Biochemist: The target is the DUF4259 domain-containing protein from Flammeovirgaceae.
Target sequence: MGAWGTKVFEDDLSFDWYDEFCESDQSIEKLENAFEDVIETEDYLDHEFGIAALVSAELLAAALGAPSEDFPKEDYHQGEDGDDPLPLLNLGRIREDIDAELVEKARKAVKKVGHFSHSEIRELWEESDSYEEWLRTLSELIERLKM
Starting binder sequence: QRLPSALLSEPQRRAGRVAKRRVRRALNAMGFEVKRWDLIAFEQRGDHYFVEVHAFVKGRREFVARVHLVREDGKFRLVPGSLELREVQ

Folding the sequences together gives this model.
Amino acid sequence: MGAWGTKVFEDDLSFDWYDEFCESDQSIEKLENAFEDVIETEDYLDHEFGIAALVSAELLAAALGAPSEDFPKEDYHQGEDGDDPLPLLNLGRIREDIDAELVEKARKAVKKVGHFSHSEIRELWEESDSYEEWLRTLSELIERLKM
Amino acid sequence: QRLPSALLSEPQRRAGRVAKRRVRRALNAMGFEVKRWDLIAFEQRGDHYFVEVHAFVKGRREFVARVHLVREDGKFRLVPGSLELREVQ
């Protein structure tokens, strides 16, 4: 399974990471680690690291009150598995842990995913007719990452 | 042998996600951490969804799982006893 659009939540890998986060303790450290893994990469930025940073940035933006249009809604959590629903996000708790330094890490990580010459996700999008649209998605995410 | 998500309908993509969640939970209970997924096969017969996934876990071990889901009232339910999981040699 793969991407069917240029938005962050039009990609199976994004939903995979999101679901795992929802089932975890939802700690701010998991989001920060995703950004640091990207920022600290020197040689080759794996597609998986890029996805983790983009989803983590969307989680921060949502907690700051600016969710993307494609951000998973309550029905995603409650309406897919009838017997074992996905745990709800605690965006309020996540919001309490956000500081300016973390927001700047998120912005830096998203910029690197979109512009680092050895970013695998960027290389894949660059080969498509949708590359500029994808870059706009990232730019709009960066604009929503503000305190 | 990967199936592109762009070829699936929205309900079919949702079935795939529910299948992966159930397989992840089963593997986690066995002590495995999934790192990557491939959707191998997908079949829909009315409200019945049959999903086969390949899970790559930490330590270079691999599993194939088959899941049978039924859609009822817009939600998916795992058919009891239908989750089959085997390690790939």
């Amino acid at each position: 399974m793969g991407a069917w659009g240029t938005k962050v939540f039009e990609d199976d890998l994004s939903f995979d990471w999101y679901d795992e986060f929802c089932e975890s303790d939802q700690s701010i450290e998991k989001l920060e680690n995703a950004f640091e893994d990207v920022i600290e990469t020197e040689d080759y930025l794996d597609h998986e690291f890029g996805i983790a940073a983009l989803v983590s940035a969307e989680l921060l933006a949502a907690a700051l009150g600016a969710p993307s249009e494609d951000f998973p809604k309550e029905d995603y959590h409650q309406g897919e598995d009838g017997d074992d629903p996905l745990p709800l996000l605690n965006l309020g708790r996540i919001r309490e842990d956000i500081d300016a330094e973390l927001v700047e890490k998120a912005r830096k990580a998203v910029k690197k995913v979109g512009h680092f010459s050895h970013s695998e996700i960027r290389e894949l999008w660059e080969e498509s007719d949708s590359y500029e649209e994808w870059l706009r998605t990232l730019s709009e995410l960066i604009e929503r990452l503000k305190m | 042998q990967r199936l592109p998500s762009a070829l699936l309908s929205e309900p079919q993509r949702r079935a795939g996600r529910v299948a992966k969640r159930r397989v992840r939970r089963a593997l986690n209970a066995m002590g495995f951490e999934v790192k990557r997924w491939d959707l191998i096969a997908f079949e829909q017969r009315g409200d019945h969804y049959f999903v086969e996934v390949h899970a790559f876990v930490k330590g270079r071990r691999e599993f194939v799982a088959r899941v049978h889901l039924v859609r009822e009232d817009g939600k998916f339910r795992l058919v009891p006893g239908s989750l089959e999981l085997r390690e790939v040699q």
No binding measurement stands behind anything said here; the structures and the outcomes are both computed. The first variant carries four edits: R22K on helix 1, F42L on strand 1, and R60N and R71E on strand 3. How does it fare against the starting design?

Structural biologist: It is more likely to bind, by the model, so it becomes the baseline. Only position 22 touches the target. R22 forms a salt bridge with the target's D81, while K22 is modelled reaching D81, D83 and D84. Lysine keeps the positive charge that this acidic loop should welcome, which may help. The other three positions have no steady target contact before or after, and the four edits came together, so none can be given the credit. Elsewhere, the binder's R24 gains a salt bridge with E23, and the backbone of L78 hydrogen-bonds to D83.

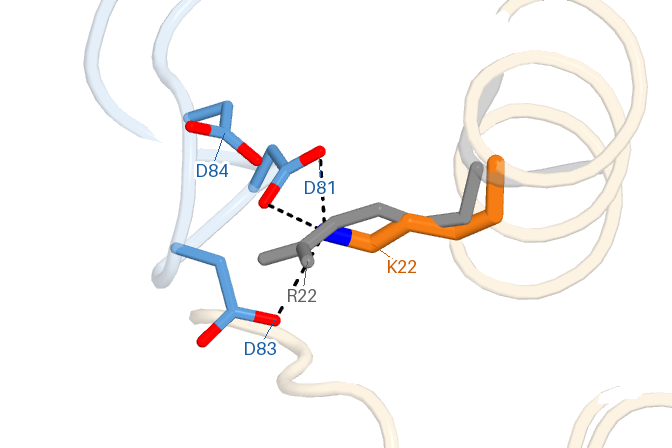
Close-up of R22K near target residues D81, D83 and D84, with the old side chain in gray, the new one in orange and the target in blue. Dashes in these pictures mark polar contacts in a single prediction; a bond that most other predictions lack is treated as absent in the text.

Biochemist: Next, K20Q on helix 1, H35 in place of K35 on strand 1, and R77Y on strand 4. What happens?

Structural biologist: This variant is strongly disfavored by the calculation, and the baseline stays. K20 packs against the target's D16 and pairs with its charge; Q20 is neutral and only grazes D12 and D16. R77 has a salt bridge with D83 and a side-chain hydrogen bond to the backbone of G82. Y77 still lies against both residues but cannot pair with an acid. H35 does gain a hydrogen bond to E48. A likely reason for the drop is the loss of two positive charges facing acids, though the variant doesn't separate them.

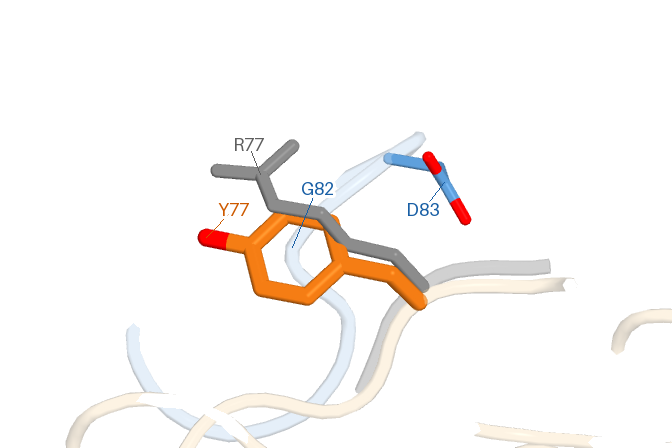
Close-up of R77Y near target residues G82 and D83.

Biochemist: Another variant also changes position 77, this time to an acid: R77E, with F76I beside it on strand 4 and R14Y on helix 1.

Structural biologist: It is less likely to bind, by the model, and the baseline is kept. E77 has only a slight contact with D83, where R77 had its salt bridge, and two acids side by side should repel. F76 pairs backbone to backbone with the target's E80 and G82, and I76 has no steady contact. Y14 moves from E80 to Y76. R17 also loses its salt bridge with E80. The three edits share the blame.

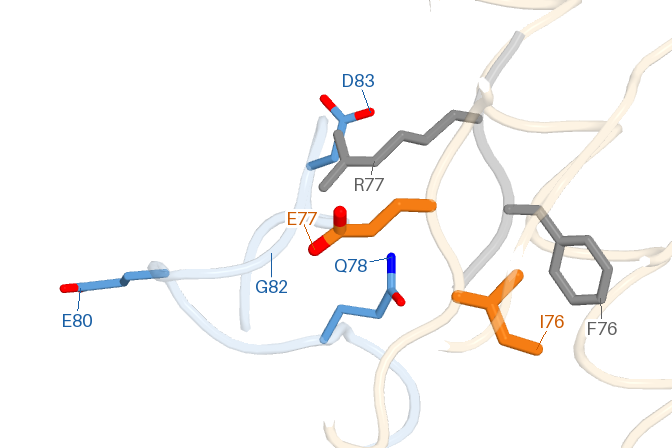
Close-up of R77E and F76I near target residues Q78, E80, G82 and D83.

Biochemist: What if the charge at 77 stays positive? The edits are R77K, with V18K and R24K on helix 1.

Structural biologist: The calculation disfavors this one heavily, so the baseline stands. The lysines do find acids: K18 pairs with D83 and D84, K24 with E20 and E23, and K77 with D81. But the whole pose shifts, and R14 loses its packing on E80, R17 its packing on Y76. K77 also lacks the hydrogen bond R77 makes to the backbone of G82. Positive charge alone, it seems, doesn't hold the arrangement together, but which edit disturbs it is unclear.

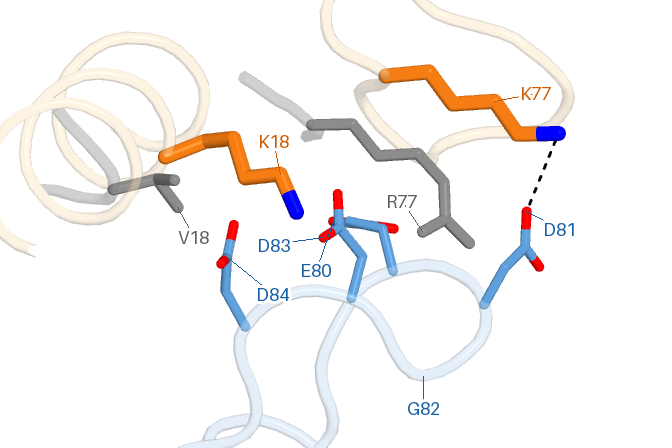
Close-up of V18K and R77K near target residues E80, D81, G82, D83 and D84.

Biochemist: Now the N-terminal loop: R2L and S5G, together with R21H on helix 1 and E33Y in a later loop.

Structural biologist: That variant is less likely to bind, by the model, and isn't carried forward. R21 has salt bridges with the target's D19 and E80, a hydrogen bond to Y76 and packing on L86. H21 keeps only a hydrogen bond to D19 and some packing on Y76. G5 trades the side-chain contacts of S5 with G2, W4 and D12 for backbone pairing with A3. L2 gains packing on L124, and Y33 removes an acid that sat near E20. The pose shifts too. Weaker charge pairing at 21 is a plausible contributor, but it isn't isolated.

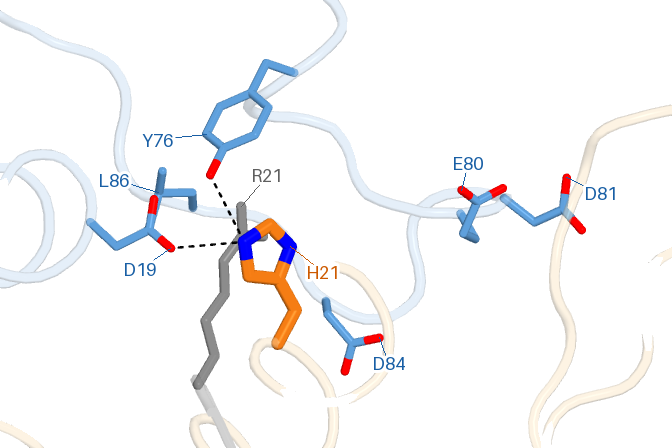
Close-up of R21H near target residues D19, Y76, E80, D81, D84 and L86.

Biochemist: Here is a single edit, R24L, in the middle of helix 1. What does it do?

Structural biologist: It makes the design much less likely to bind, by the model; the baseline is unchanged. R24 packs on the target's D19 and forms a salt bridge with E23. L24 makes no steady contact. The probable reason is simple: leucine is uncharged and greasy, and this patch is acidic. K20 also loses its packing on D16, while W37 gains some on E20.

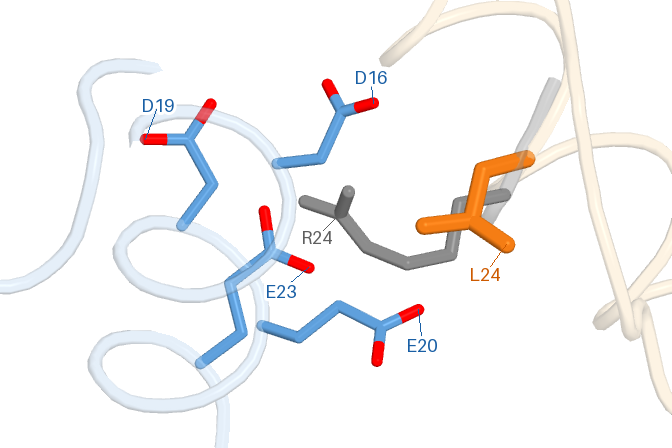
Close-up of R24L near target residues D16, D19, E20 and E23.

Biochemist: And R24E, again on its own?

Structural biologist: Strongly disfavored by the calculation, so the baseline remains. The model doesn't settle on a trustworthy placement, so there are no new contacts to read. What can be said is that R24 pairs with E23 in the baseline, and a glutamate there would put negative charge against negative charge.

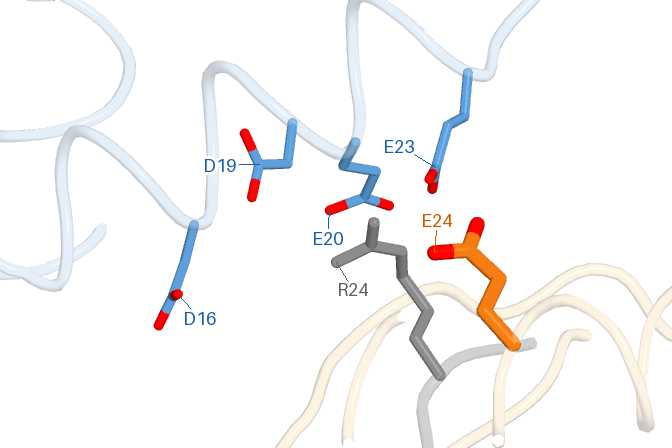
Close-up of R24E near target residues D16, D19, E20 and E23.

Biochemist: Back to the N-terminal loop, with A6K alone.

Structural biologist: The calculation sees no real difference, and the baseline is retained. A6 lightly touches the target's A3 and W4; K6 lightly touches A3 only. S5 next door picks up a hydrogen bond to the backbone of G2. With so little contact at position 6 either way, a neutral result is unsurprising.

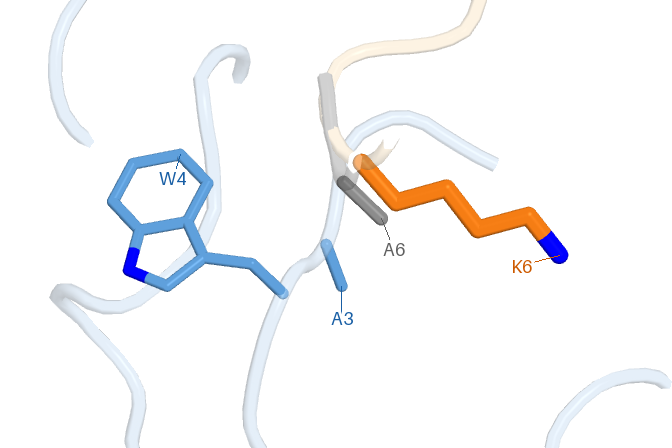
Close-up of A6K near target residues A3 and W4.

Biochemist: Four edits along helix 1 come next: R13K, R14I, K22F and R24E.

Structural biologist: This variant is far less likely to bind, by the model, and the baseline holds. Its placement is too uncertain to interpret contact by contact. In the baseline, R13 packs on W4, R14 on E80, K22 pairs with D81, D83 and D84, and R24 with E23. Three of the edits remove positive charge from a helix facing acids, a likely cause, though their shares can't be divided.

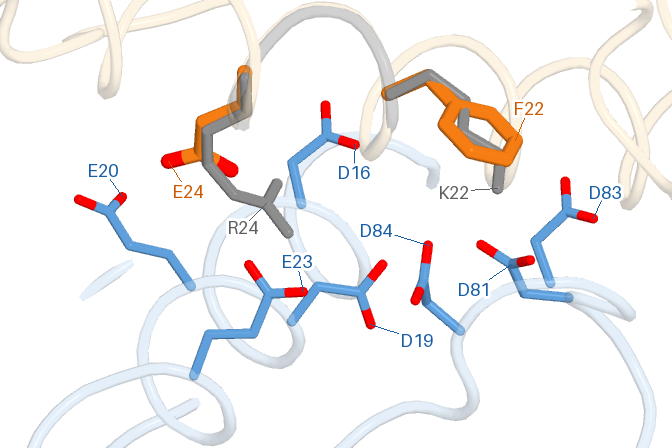
Close-up of R24E and K22F near target residues D16, D19, E20, E23, D81, D83 and D84, with the variant laid onto the earlier design's pose.

Biochemist: Then S5L in the N-terminal loop, with K22R on helix 1 and R77K on strand 4.

Structural biologist: Strongly disfavored by the calculation; the baseline stays put. S5 packs on the target's G2, W4 and D12 and hydrogen-bonds to D12, while L5 packs on G2 alone. R22 pairs only with D81, without the reach to D83 and D84 modelled for K22. K77 still packs on D83 but loses the salt bridge and the hydrogen bond to the backbone of G82. Thinner polar contact in all three places fits the result, with no way to rank them.

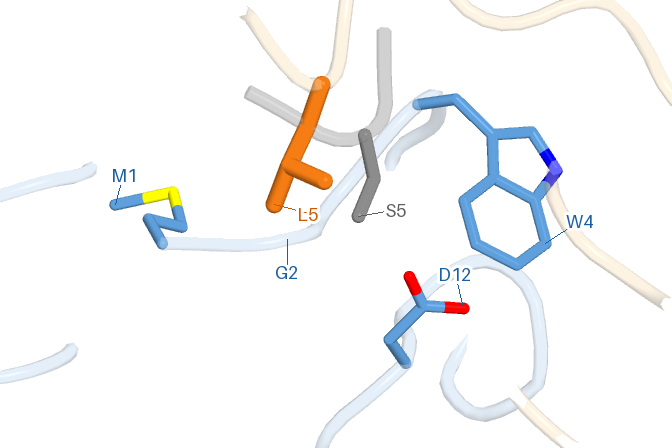
Close-up of S5L near target residues M1, G2, W4 and D12.

Biochemist: What about A6S, R14Y and R17N, with K75Q on strand 4?

Structural biologist: It is much less likely to bind, by the model, and is dropped. Again no reliable placement emerges. In the baseline, R17 packs on the target's F15 and Y76 and pairs with E80, R14 packs on E80, and K75 packs on G79 and G82. Shorter, neutral N17 can't form that salt bridge, and the variant gives up three positive charges in all. That may be the trouble, but the edits aren't separated.

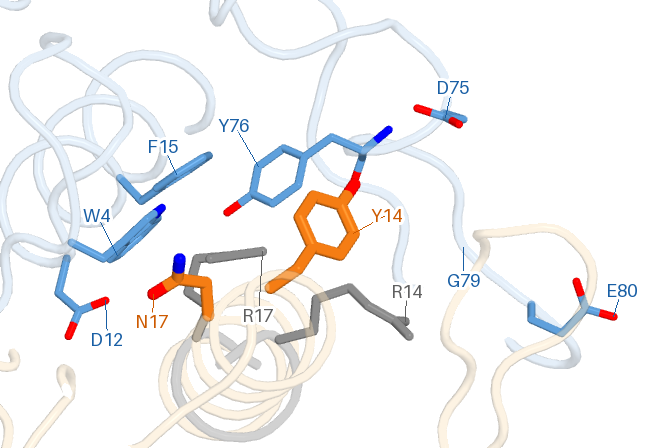
Close-up of R17N and R14Y near target residues W4, D12, F15, D75, Y76, G79 and E80.

Biochemist: Now V51A, a single edit on strand 2.

Structural biologist: It is favored by the calculation and becomes the new baseline. Position 51 has no steady target contact with either residue. Around it, W37 gains packing on E20, while S5 loses contact with G2, K20 its packing on D16, and K22 its salt bridge with D84. Those contacts don't explain the gain.

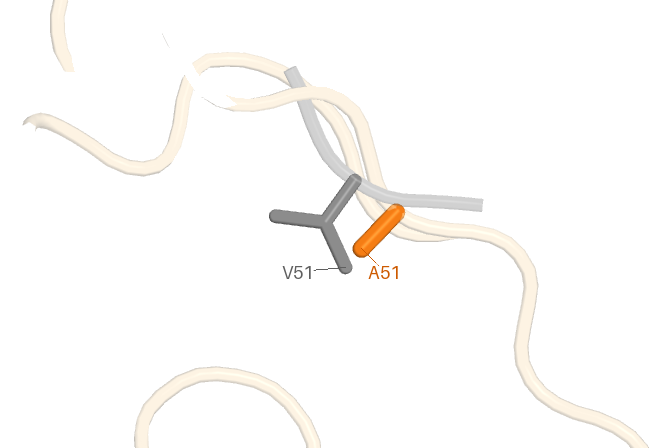
Close-up of V51A, where no target residue is close enough to be drawn.

Biochemist: On this new baseline, R24E is tried again by itself. Does the background matter?

Structural biologist: Not to the verdict: it is still far less likely to bind, by the model, and the baseline stays. This time the contacts can be read. R24 packs on E20 and pairs with E23, whereas E24 sits close to both acids, so repulsion is the likely reason. R21 shifts its pairing from D19 toward E23 and D81, and that evidently doesn't make up for it.

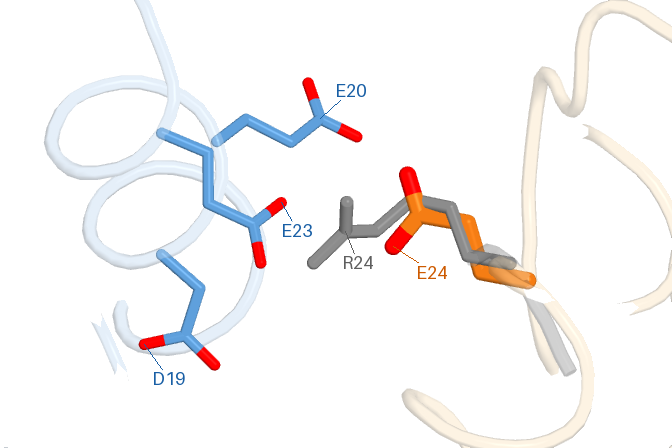
Close-up of R24E near target residues D19, E20 and E23.

Biochemist: R14L, also alone, is next on helix 1.

Structural biologist: The calculation disfavors it strongly, and it goes no further. R14 packs on the target's E80, and L14 hardly meets it. An uncharged side chain offers little to an acid, which probably matters here. R17 also loses its salt bridge with E80 and its packing on Y76, so the damage spreads beyond position 14.

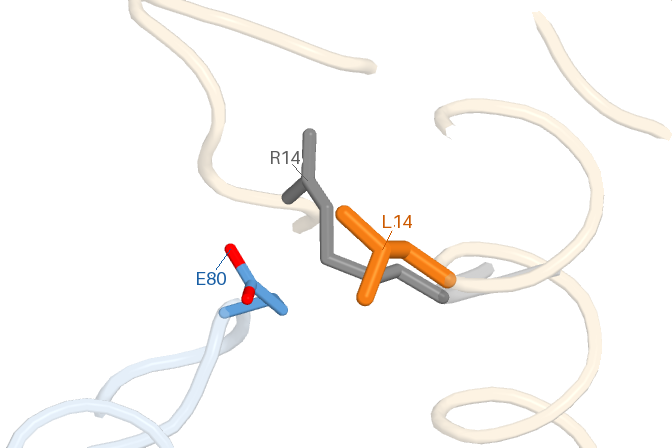
Close-up of R14L near target residue E80.

Biochemist: The next variant has S5P in the N-terminal loop, N28R at the far end of helix 1 and S82D in a loop.

Structural biologist: It comes out level with the baseline, by the model, so the baseline is kept. P5 gives up the hydrogen bond S5 makes to D12 but packs on G2, W4 and D12. R28 gains salt bridges with E20 and E23, and D82 touches nothing. R21 loses its packing on L86. The added charge pairs bring no predicted benefit, and the contacts don't say why.

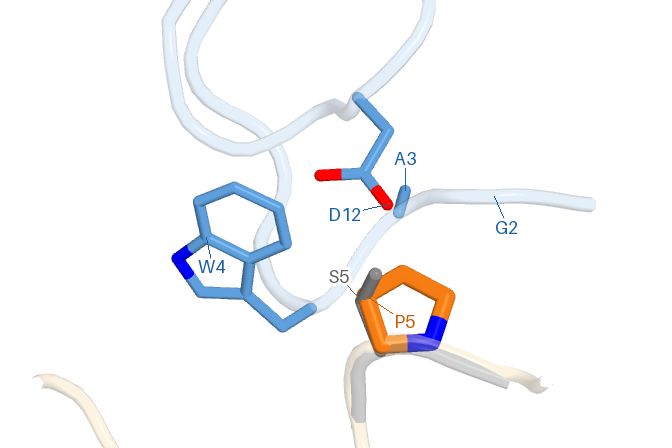
Close-up of S5P near target residues G2, A3, W4 and D12.

Biochemist: S5P appears again, now with G16A on helix 1 and W37L on strand 1.

Structural biologist: This variant is more likely to bind, by the model, and takes over as the baseline. P5 again packs on G2, W4 and D12. A16 has no steady target contact, as with G16. L37 only brushes D16, where W37 packed on D16 and E20. Meanwhile R2 and K20 both gain salt bridges with D12. Those new charge pairs may help, but the three edits can't be told apart.

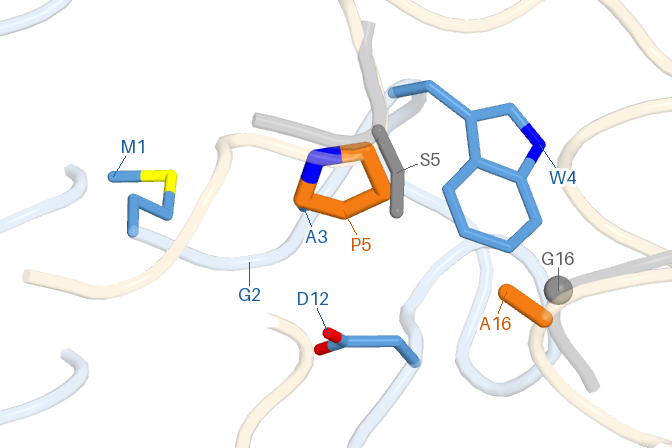
Close-up of S5P and G16A near target residues M1, G2, A3, W4 and D12.

Biochemist: Next, R17V and R25E on helix 1, with L78M on strand 4.

Structural biologist: Far less likely to bind, by the model, so the baseline is untouched. The placement can't be trusted, so only the old contacts are informative. R17 packs on F15 and Y76 and pairs with E80; R25 pairs with E23 and D81 and hydrogen-bonds to the backbone of D84. Valine can't pair with an acid, and glutamate would face several. Lost and reversed charge is the likely cause, with L78M's part unknown.

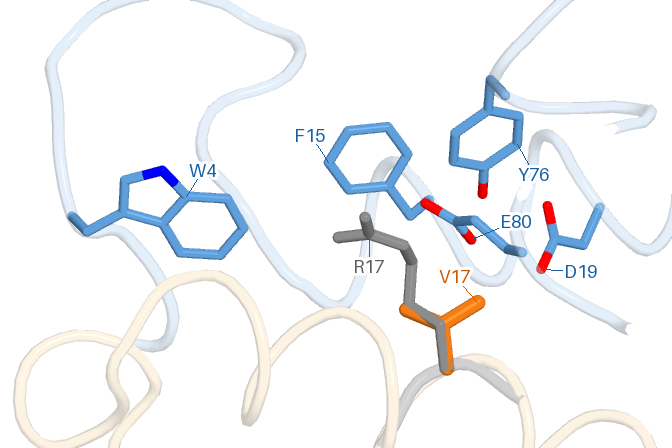
Close-up of R17V near target residues W4, F15, D19, Y76 and E80, with the variant laid onto the earlier design's pose.

Biochemist: And P5N, a single edit at the loop position that now holds proline?

Structural biologist: It is strongly disfavored by the calculation, and the baseline stays. N5 still packs on W4 and D12 but loses G2. That is a small change beside so large a predicted drop, so the contacts explain it only in part.

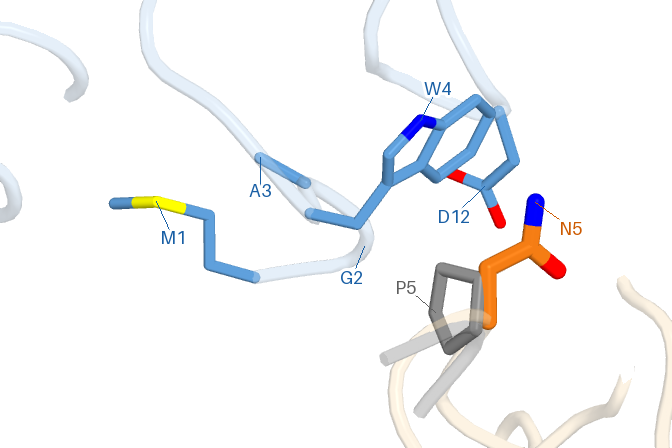
Close-up of P5N near target residues M1, G2, A3, W4 and D12.

Biochemist: So which design finishes best?

Structural biologist: The one combining S5P, G16A and W37L with the earlier R22K, F42L, R60N, R71E and V51A. It is far more likely to bind than the starting design, by the model.
Final binder sequence: QRLPPALLSEPQRRAARVAKRKVRRALNAMGFEVKRLDLIALEQRGDHYFAEVHAFVKGNREFVARVHLVEEDGKFRLVPGSLELREVQ

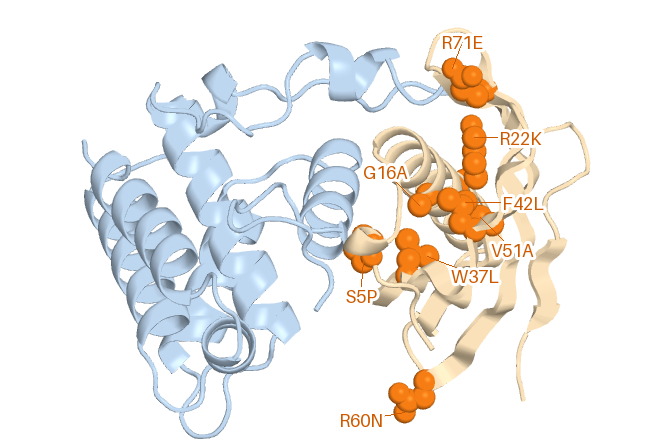
The whole final complex, with the target in pale blue, the binder in pale orange and the side chains that differ from the start as orange spheres.

Biochemist: What does this target want from a binder, then?

Structural biologist: The predictions favor a positively charged helix 1 set against the target's acids. Position 24 is the clearest case: arginine suits D19, E20 and E23, while leucine and glutamate each fail alone. R14, beside E80, is also supported by a single edit to leucine. R17, K20, R21 and R25 make similar charge contacts, but their replacements were only tested in company, so their individual weight is less certain. Lysine at 22 reaches D81, D83 and D84 and sits in the best design.

On strand 4, the predictions favor keeping R77 against G82 and D83; tyrosine, glutamate and lysine all appear in disfavored variants, though never alone. F76 and L78 contribute through their backbones.

In the N-terminal loop, position 5 wants a small, snug residue against W4 and D12. Serine and proline both serve; asparagine fails alone, and glycine and leucine appear only in disfavored mixtures. Position 6 tolerates lysine.

What to avoid is acid or grease where helix 1 meets acids, and also the assumption that any positive charge will do: the variant with three new lysines found acids to pair with and still fell far behind. Finally, V51A is a reminder that a residue away from the interface can shift the prediction for reasons the contacts don't show.